User: My target is the UPF0145 protein SAV_4658 from Streptomyces avermitilis.

Target sequence: MGIEEYGGGQGPHSDVLVVTTNDVPGYRVQHVIGEVFGLTVRSRHLGSQIGAGLKSMIGGELKGLTKTLVETRNQAMERLVEQARVRGGNGILMMRFDVTEAADVGTEVCAYGTAVVLVKA

Starting minibinder: DEREAARRALERAYARAVRRGLPADTFESMVLQILEDFDLPPRELRRVRRRLRVLAAEGDARDIYRYLDAVLRS

Structure prediction before any mutation:
Amino acid sequence: MGIEEYGGGQGPHSDVLVVTTNDVPGYRVQHVIGEVFGLTVRSRHLGSQIGAGLKSMIGGELKGLTKTLVETRNQAMERLVEQARVRGGNGILMMRFDVTEAADVGTEVCAYGTAVVLVKA
Amino acid sequence: DEREAARRALERAYARAVRRGLPADTFESMVLQILEDFDLPPRELRRVRRRLRVLAAEGDARDIYRYLDAVLRS
Repeated sequence: MGIEEYGGGQGPHSDVLVVTTNDVPGYRVQHVIGEVFGLTVRSRHLGSQIGAGLKSMIGGELKGLTKTLVETRNQAMERLVEQARVRGGNGILMMRFDVTEAADVGTEVCAYGTAVVLVKA
Repeated sequence: DEREAARRALERAYARAVRRGLPADTFESMVLQILEDFDLPPRELRRVRRRLRVLAAEGDARDIYRYLDAVLRS
């Protein structure tokens, strides 16, 4: 996963460690900042990406839907990390995703977790 | 329509904020992210961003929700 600790050319996401656990081996929580969120809402109807109407796409429909969900999840993750970073955090613990079908809107992905400041133990 | 979709996303975010006791500045960040996904007129978006900053500083997520709900109904 993208745990990078090298300098030079790093973007906002390279300086925030994200885990689904409540601890990181080799680090301790100096303090807890609070809960942070990354939300993305994408069109439920993929017609513009796969053509007119879902019934006209056979094998490509499922593949295109999977790619769109990955992109939506990645954007939600980017937004999550940025919220931790602007609040001075370098870690996000207990990260989770909630995926919700939004009627007439499409898919909502909510990434969330606890923003913290980690220091080497 | 796009505004109604935004209102539904706002409602879900507010329900989450209430359920989890989130601070107003956290809710502000959530609603700004929602608004990025919808194509609101630029002048309206600038007005909303300015107003949200004021409401978040006052510390009540309910005021943010009520304001945006009214804006998106118009």

Where does the binder sit?

Advisor: Its first two helices cover the target's strand residues F37, L39 and V41, with salt bridges to the surrounding E35, R79, D98, D104 and E108. All complexes here are modeled, so structures and binding outcomes are predictions, not measurements.

User: Is binding preserved, improved, or reduced following binder mutations R to H at position 20, L to V at 22 and Q to M at 33?

Advisor: Improved, by prediction, making this mutant the incumbent, our best so far. H20 trades a salt bridge for a hydrogen bond to target E35 and packs against F37 and Y112, while V22 keeps the F37 contact. M33 gives up backbone hydrogen bonds to lie across target F37, G38, L39, R79 and Q83. Broader packing may explain the gain, though no mutation is isolated.

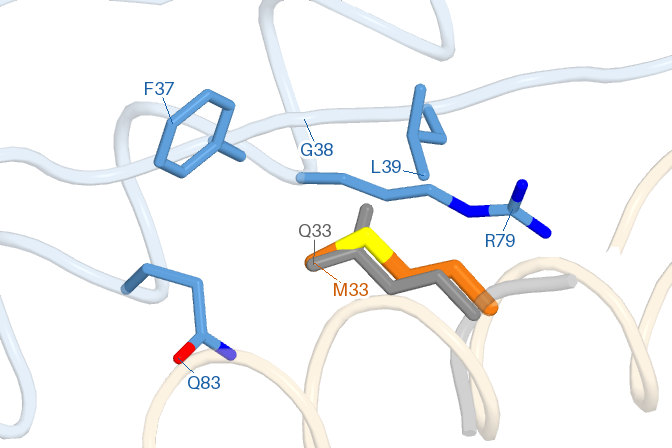
Q to M at position 33 beside target F37, L39 and R79, with the old side chain gray, the new orange and target residues blue. The close-ups each come from a single predicted structure, whose polar contacts are dashed; the text goes by what most predictions agree on, which may be fewer bonds.

User: Thinking about R to L at position 16, H to Y at 20 and D to W at 37. Worth it?

Advisor: Probably not; binding is predicted to fall sharply, and no reliable pose emerges. The incumbent's R16 and D37 pair with target D98 and R79, salt bridges that neutral replacements cannot form.

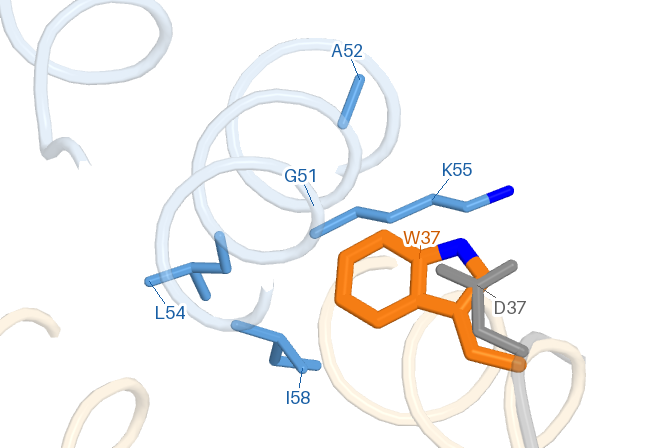
D to W at position 37 near target L54 and K55, with the old binder overlaid on the new pose.

User: Could T to N at position 26, S to W at 29 and D to F at 37 weaken the interaction?

Advisor: Yes, a large loss is predicted. The incumbent's T26 touches target F37 and R87, S29 grazes Q83, and D37 hydrogen-bonds to the V41 backbone. Bulky rings may fit poorly, but the mutant's placement is too uncertain to tell.

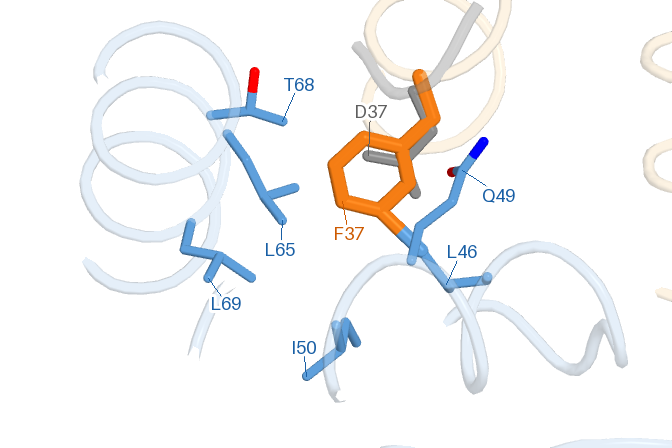
D to F at position 37 near target I50 and L65, with the old binder overlaid on the new pose.

User: I need a binder at least as good as the incumbent. Does R to N at position 16, S to Y at 29 and D to W at 37 clear that bar?

Advisor: No, it is predicted to fall far short, without a dependable pose. The charges that pair with target D98 and R79 are again removed, a plausible cause.

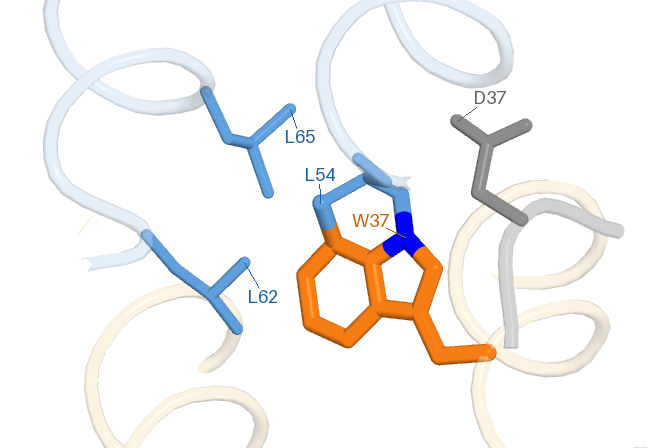
D to W at position 37 near target L54, L62 and L65, with the old binder overlaid on the new pose.

User: Classify the effect on binding of D to S at position 25 and D to R at 60 as increased, decreased, or unchanged.

Advisor: Increased slightly in the prediction, so both carry forward. Binder D25 only brushes target R87, neither new residue makes a lasting contact, and binder R8 loses its salt bridge to D104. The contacts don't explain the gain.

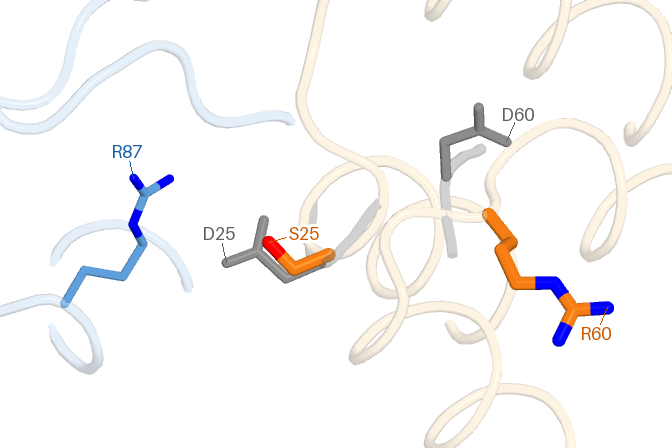
D to S at position 25 and D to R at 60, with target R87.

User: Would it bind better or worse after D to S at position 1, I to V at 34 and R to D at 73?

Advisor: Slightly better, as modeled, and this becomes the incumbent. The smaller V34 only grazes target L39, where isoleucine packs. Position 1 still skims target H45 and 73 stays out of contact, leaving the cause unclear.

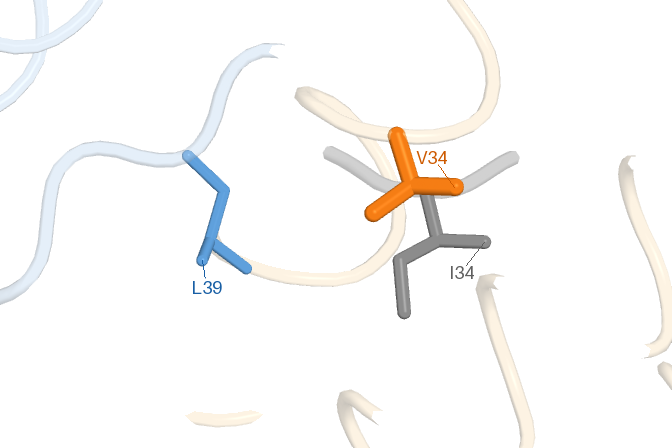
I to V at position 34 beside target L39.

User: Is binding preserved, improved, or reduced following R to V at position 8 and L to R at 45?

Advisor: Reduced, by prediction. In this incumbent R8 has a salt bridge to target D104; V8 rests on V105 instead. New contacts elsewhere, with target L46 and R42, don't compensate. Binder position 45 is off the interface, but a charge there might disturb the fold.

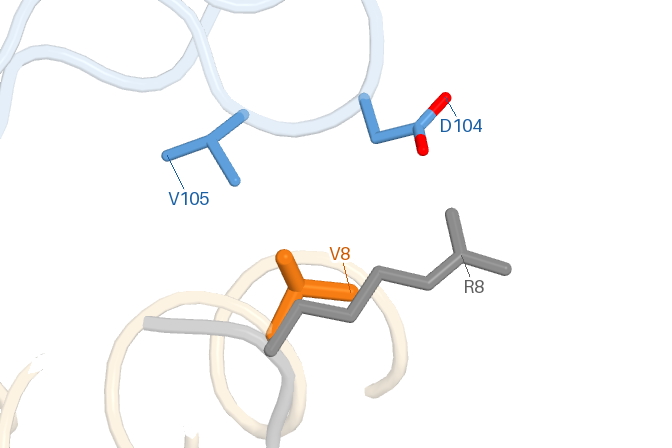
R to V at position 8 near target D104 and V105.

User: Thinking about S to P at position 29. Worth it?

Advisor: Probably, yes. A slight gain is predicted, and P29 joins the incumbent. Serine's hydrogen bond to target Q83 gives way to packing against it, suggesting that a compact nonpolar ring suits this spot.

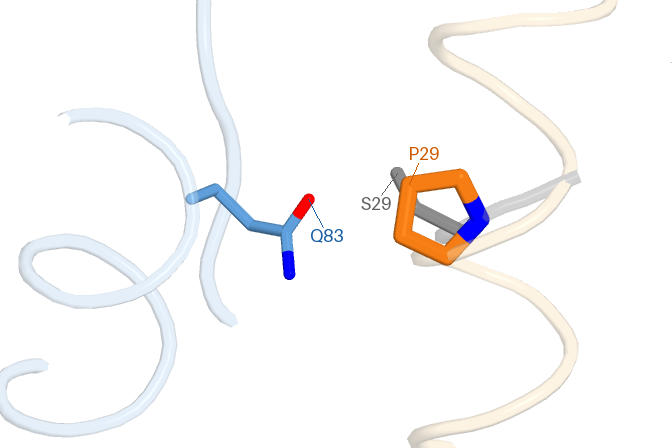
S to P at position 29 beside target Q83.

User: Could R to V at position 8 and Y to L at 65 weaken the interaction?

Advisor: Yes, it is expected to weaken greatly, leaving no trustworthy pose. Binder R8 leans on target D104 in the incumbent. Y65 has no stable target contact but might support the fold, so either mutation could be responsible.

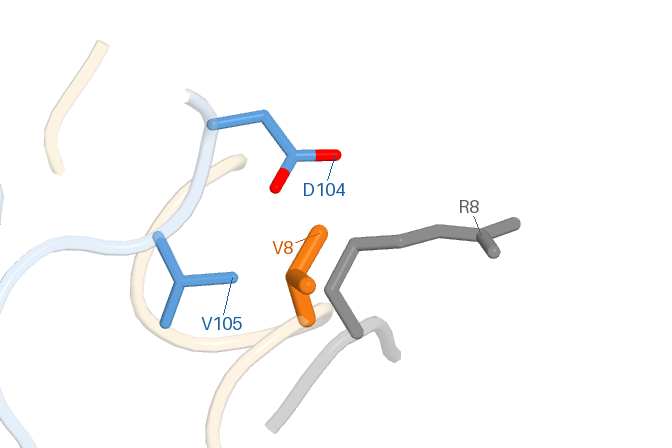
R to V at position 8, with target D104 and V105.

User: I need to at least match the incumbent. Does M to Q at position 33 with D to S at 37 manage that?

Advisor: No, predicted binding falls short. Q33 regains backbone hydrogen bonds but loses packing against target F37, G38 and Q83. S37 keeps the bond to the target's V41 backbone but loses salt bridges to K67 and R79. Hydrogen bonds apparently cannot replace that packing and charge together.

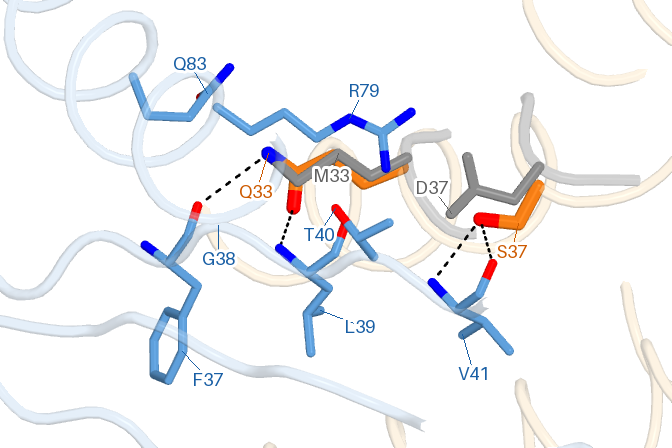
M to Q at position 33 and D to S at 37 near target F37, V41 and R79.

User: Classify E to Y at position 2, H to N at 20 and D to M at 37: is binding increased, decreased, or unchanged?

Advisor: Decreased steeply in the prediction, with no settled placement. Binder E2 has no regular partner, so the likelier costs are losing H20's ring against target F37 and Y112 and D37's charge beside K67 and R79.

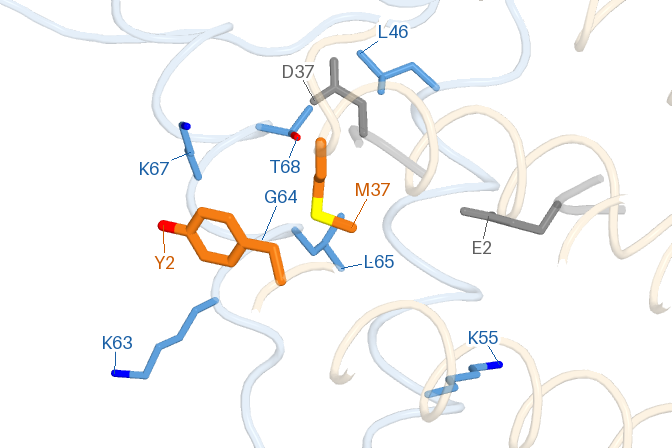
D to M at position 37 and E to Y at 2, with target L46, K55 and K67.

User: Would it bind better or worse after R to H at position 8 and M to V at 33?

Advisor: Much worse, the prediction suggests, and its new contacts are uncertain. Short, branched valine probably cannot reach from target F37 to Q83 as methionine does, though replacing R8 may also matter.

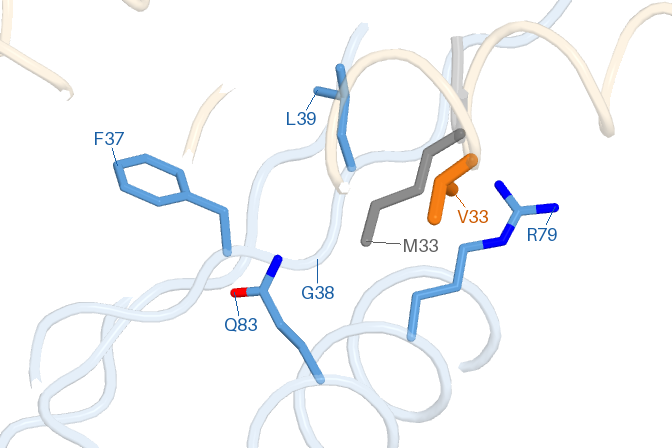
M to V at position 33, with target F37, L39 and Q83.

User: Is binding preserved, improved, or reduced following E to A at position 2, M to Q at 33 and D to S at 37?

Advisor: Greatly reduced, as modeled. Q33 again packs less, and S37 hydrogen-bonds to target R79 but forms no salt bridges. Binder R16 and V22 also leave F37, and H20 leaves Y112. Neither E2 nor A2 holds the target, so that mutation's role is unexplained.

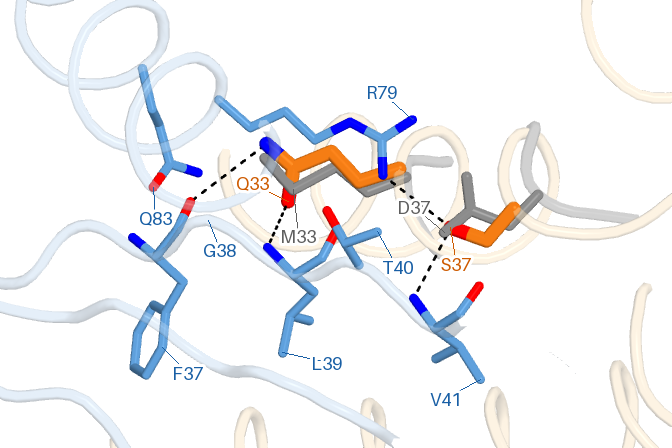
M to Q at position 33 and D to S at 37 beside target L39, V41 and R79.

User: Thinking about R to A at position 8 and D to E at 39. Worth it?

Advisor: Probably not; binding is predicted to fall. A8 scarcely reaches target D104, and binder position 39 loses its faint touch on K55. Elsewhere, some contacts form while binder M30 leaves target L39, so the cause is hard to assign.

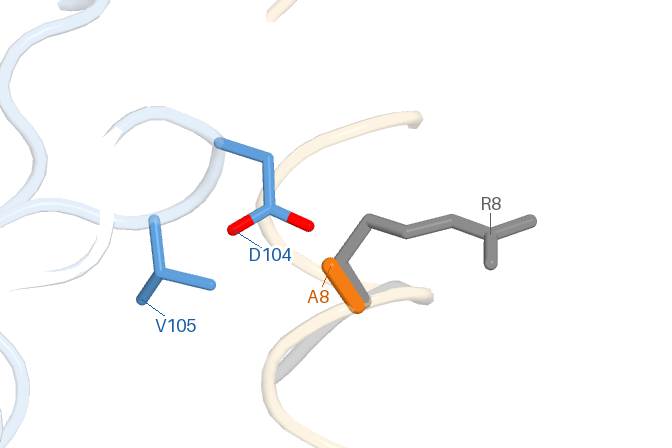
R to A at position 8 near target D104 and V105.

User: Could E to L at position 2, R to F at 8 and D to R at 73 weaken the interaction?

Advisor: Unlikely; predicted binding stays similar, and the incumbent stands. F8 lies against target D104 as arginine does, while the other two positions stay unengaged. Size may matter more than charge at position 8.

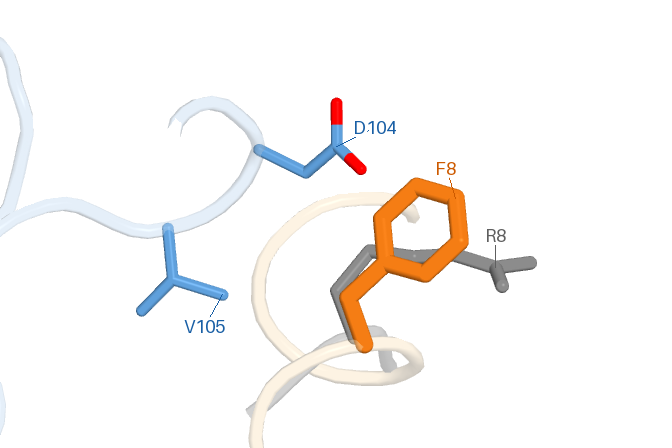
R to F at position 8 near target D104 and V105.

User: I need something no worse than the incumbent. Does R to Q at position 16, H to R at 20 and M to Y at 30 qualify?

Advisor: No, it is expected to fall far short, with no convincing pose. All three original residues touch target F37, so the mutations may disrupt the cluster around that ring, besides removing the salt bridge to D98.

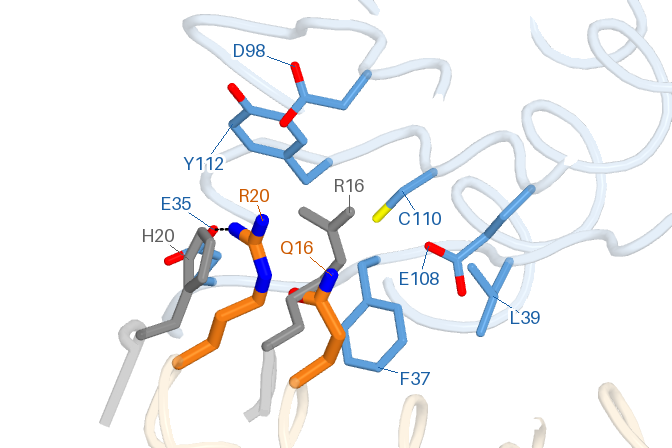
H to R at position 20 and R to Q at 16, with target E35, F37 and D98.

User: Classify the effect on binding of R to E at position 62 as increased, decreased, or unchanged.

Advisor: Essentially unchanged in the prediction, so it isn't kept. Neither side chain engages the target, which may be why reversing the charge is tolerated. Elsewhere, binder R8 lets go of target D104 while R12 pairs with it.

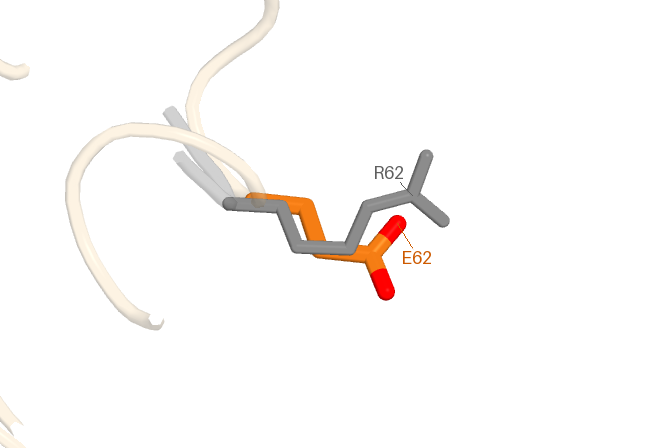
R to E at position 62, with no target residue near enough to draw.

User: Which design is best overall?

Advisor: The incumbent that gained P29, predicted to bind far better than the start through a confidently modeled interface.

Its sequence: SEREAARRALERAYARAVRHGVPASTFEPMVLMVLEDFDLPPRELRRVRRRLRVLAAEGRARDIYRYLDAVLDS

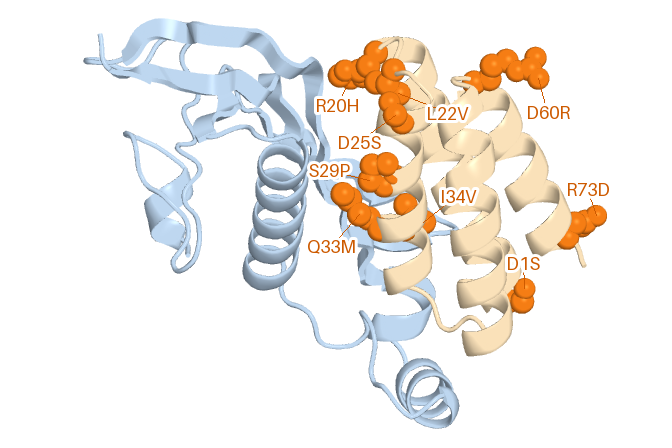
The final complex, with the target pale blue, the binder pale orange and side chains changed from the start as orange spheres.

User: What does this target want from a binder?

Advisor: The predictions favor packing around target F37 and L39, supplied by binder V22, T26, M30 and a long, flexible M33. Nearby, they favor H20 against target E35 and Y112, F38 against V41 and, modestly, P29 against Q83.

Complementary charges surround that patch in the preferred design. Binder R12 and R16 meet target E108 and D98, E36 meets R79, and D37 pairs with K67 and R79 while hydrogen-bonding to the V41 backbone. Binder position 8 seems to suit a large side chain such as arginine or phenylalanine.

The predictions argue against neutralizing R16 or D37, replacing M33 with something short or polar, and shrinking R8, although each warning comes from mutants carrying several mutations.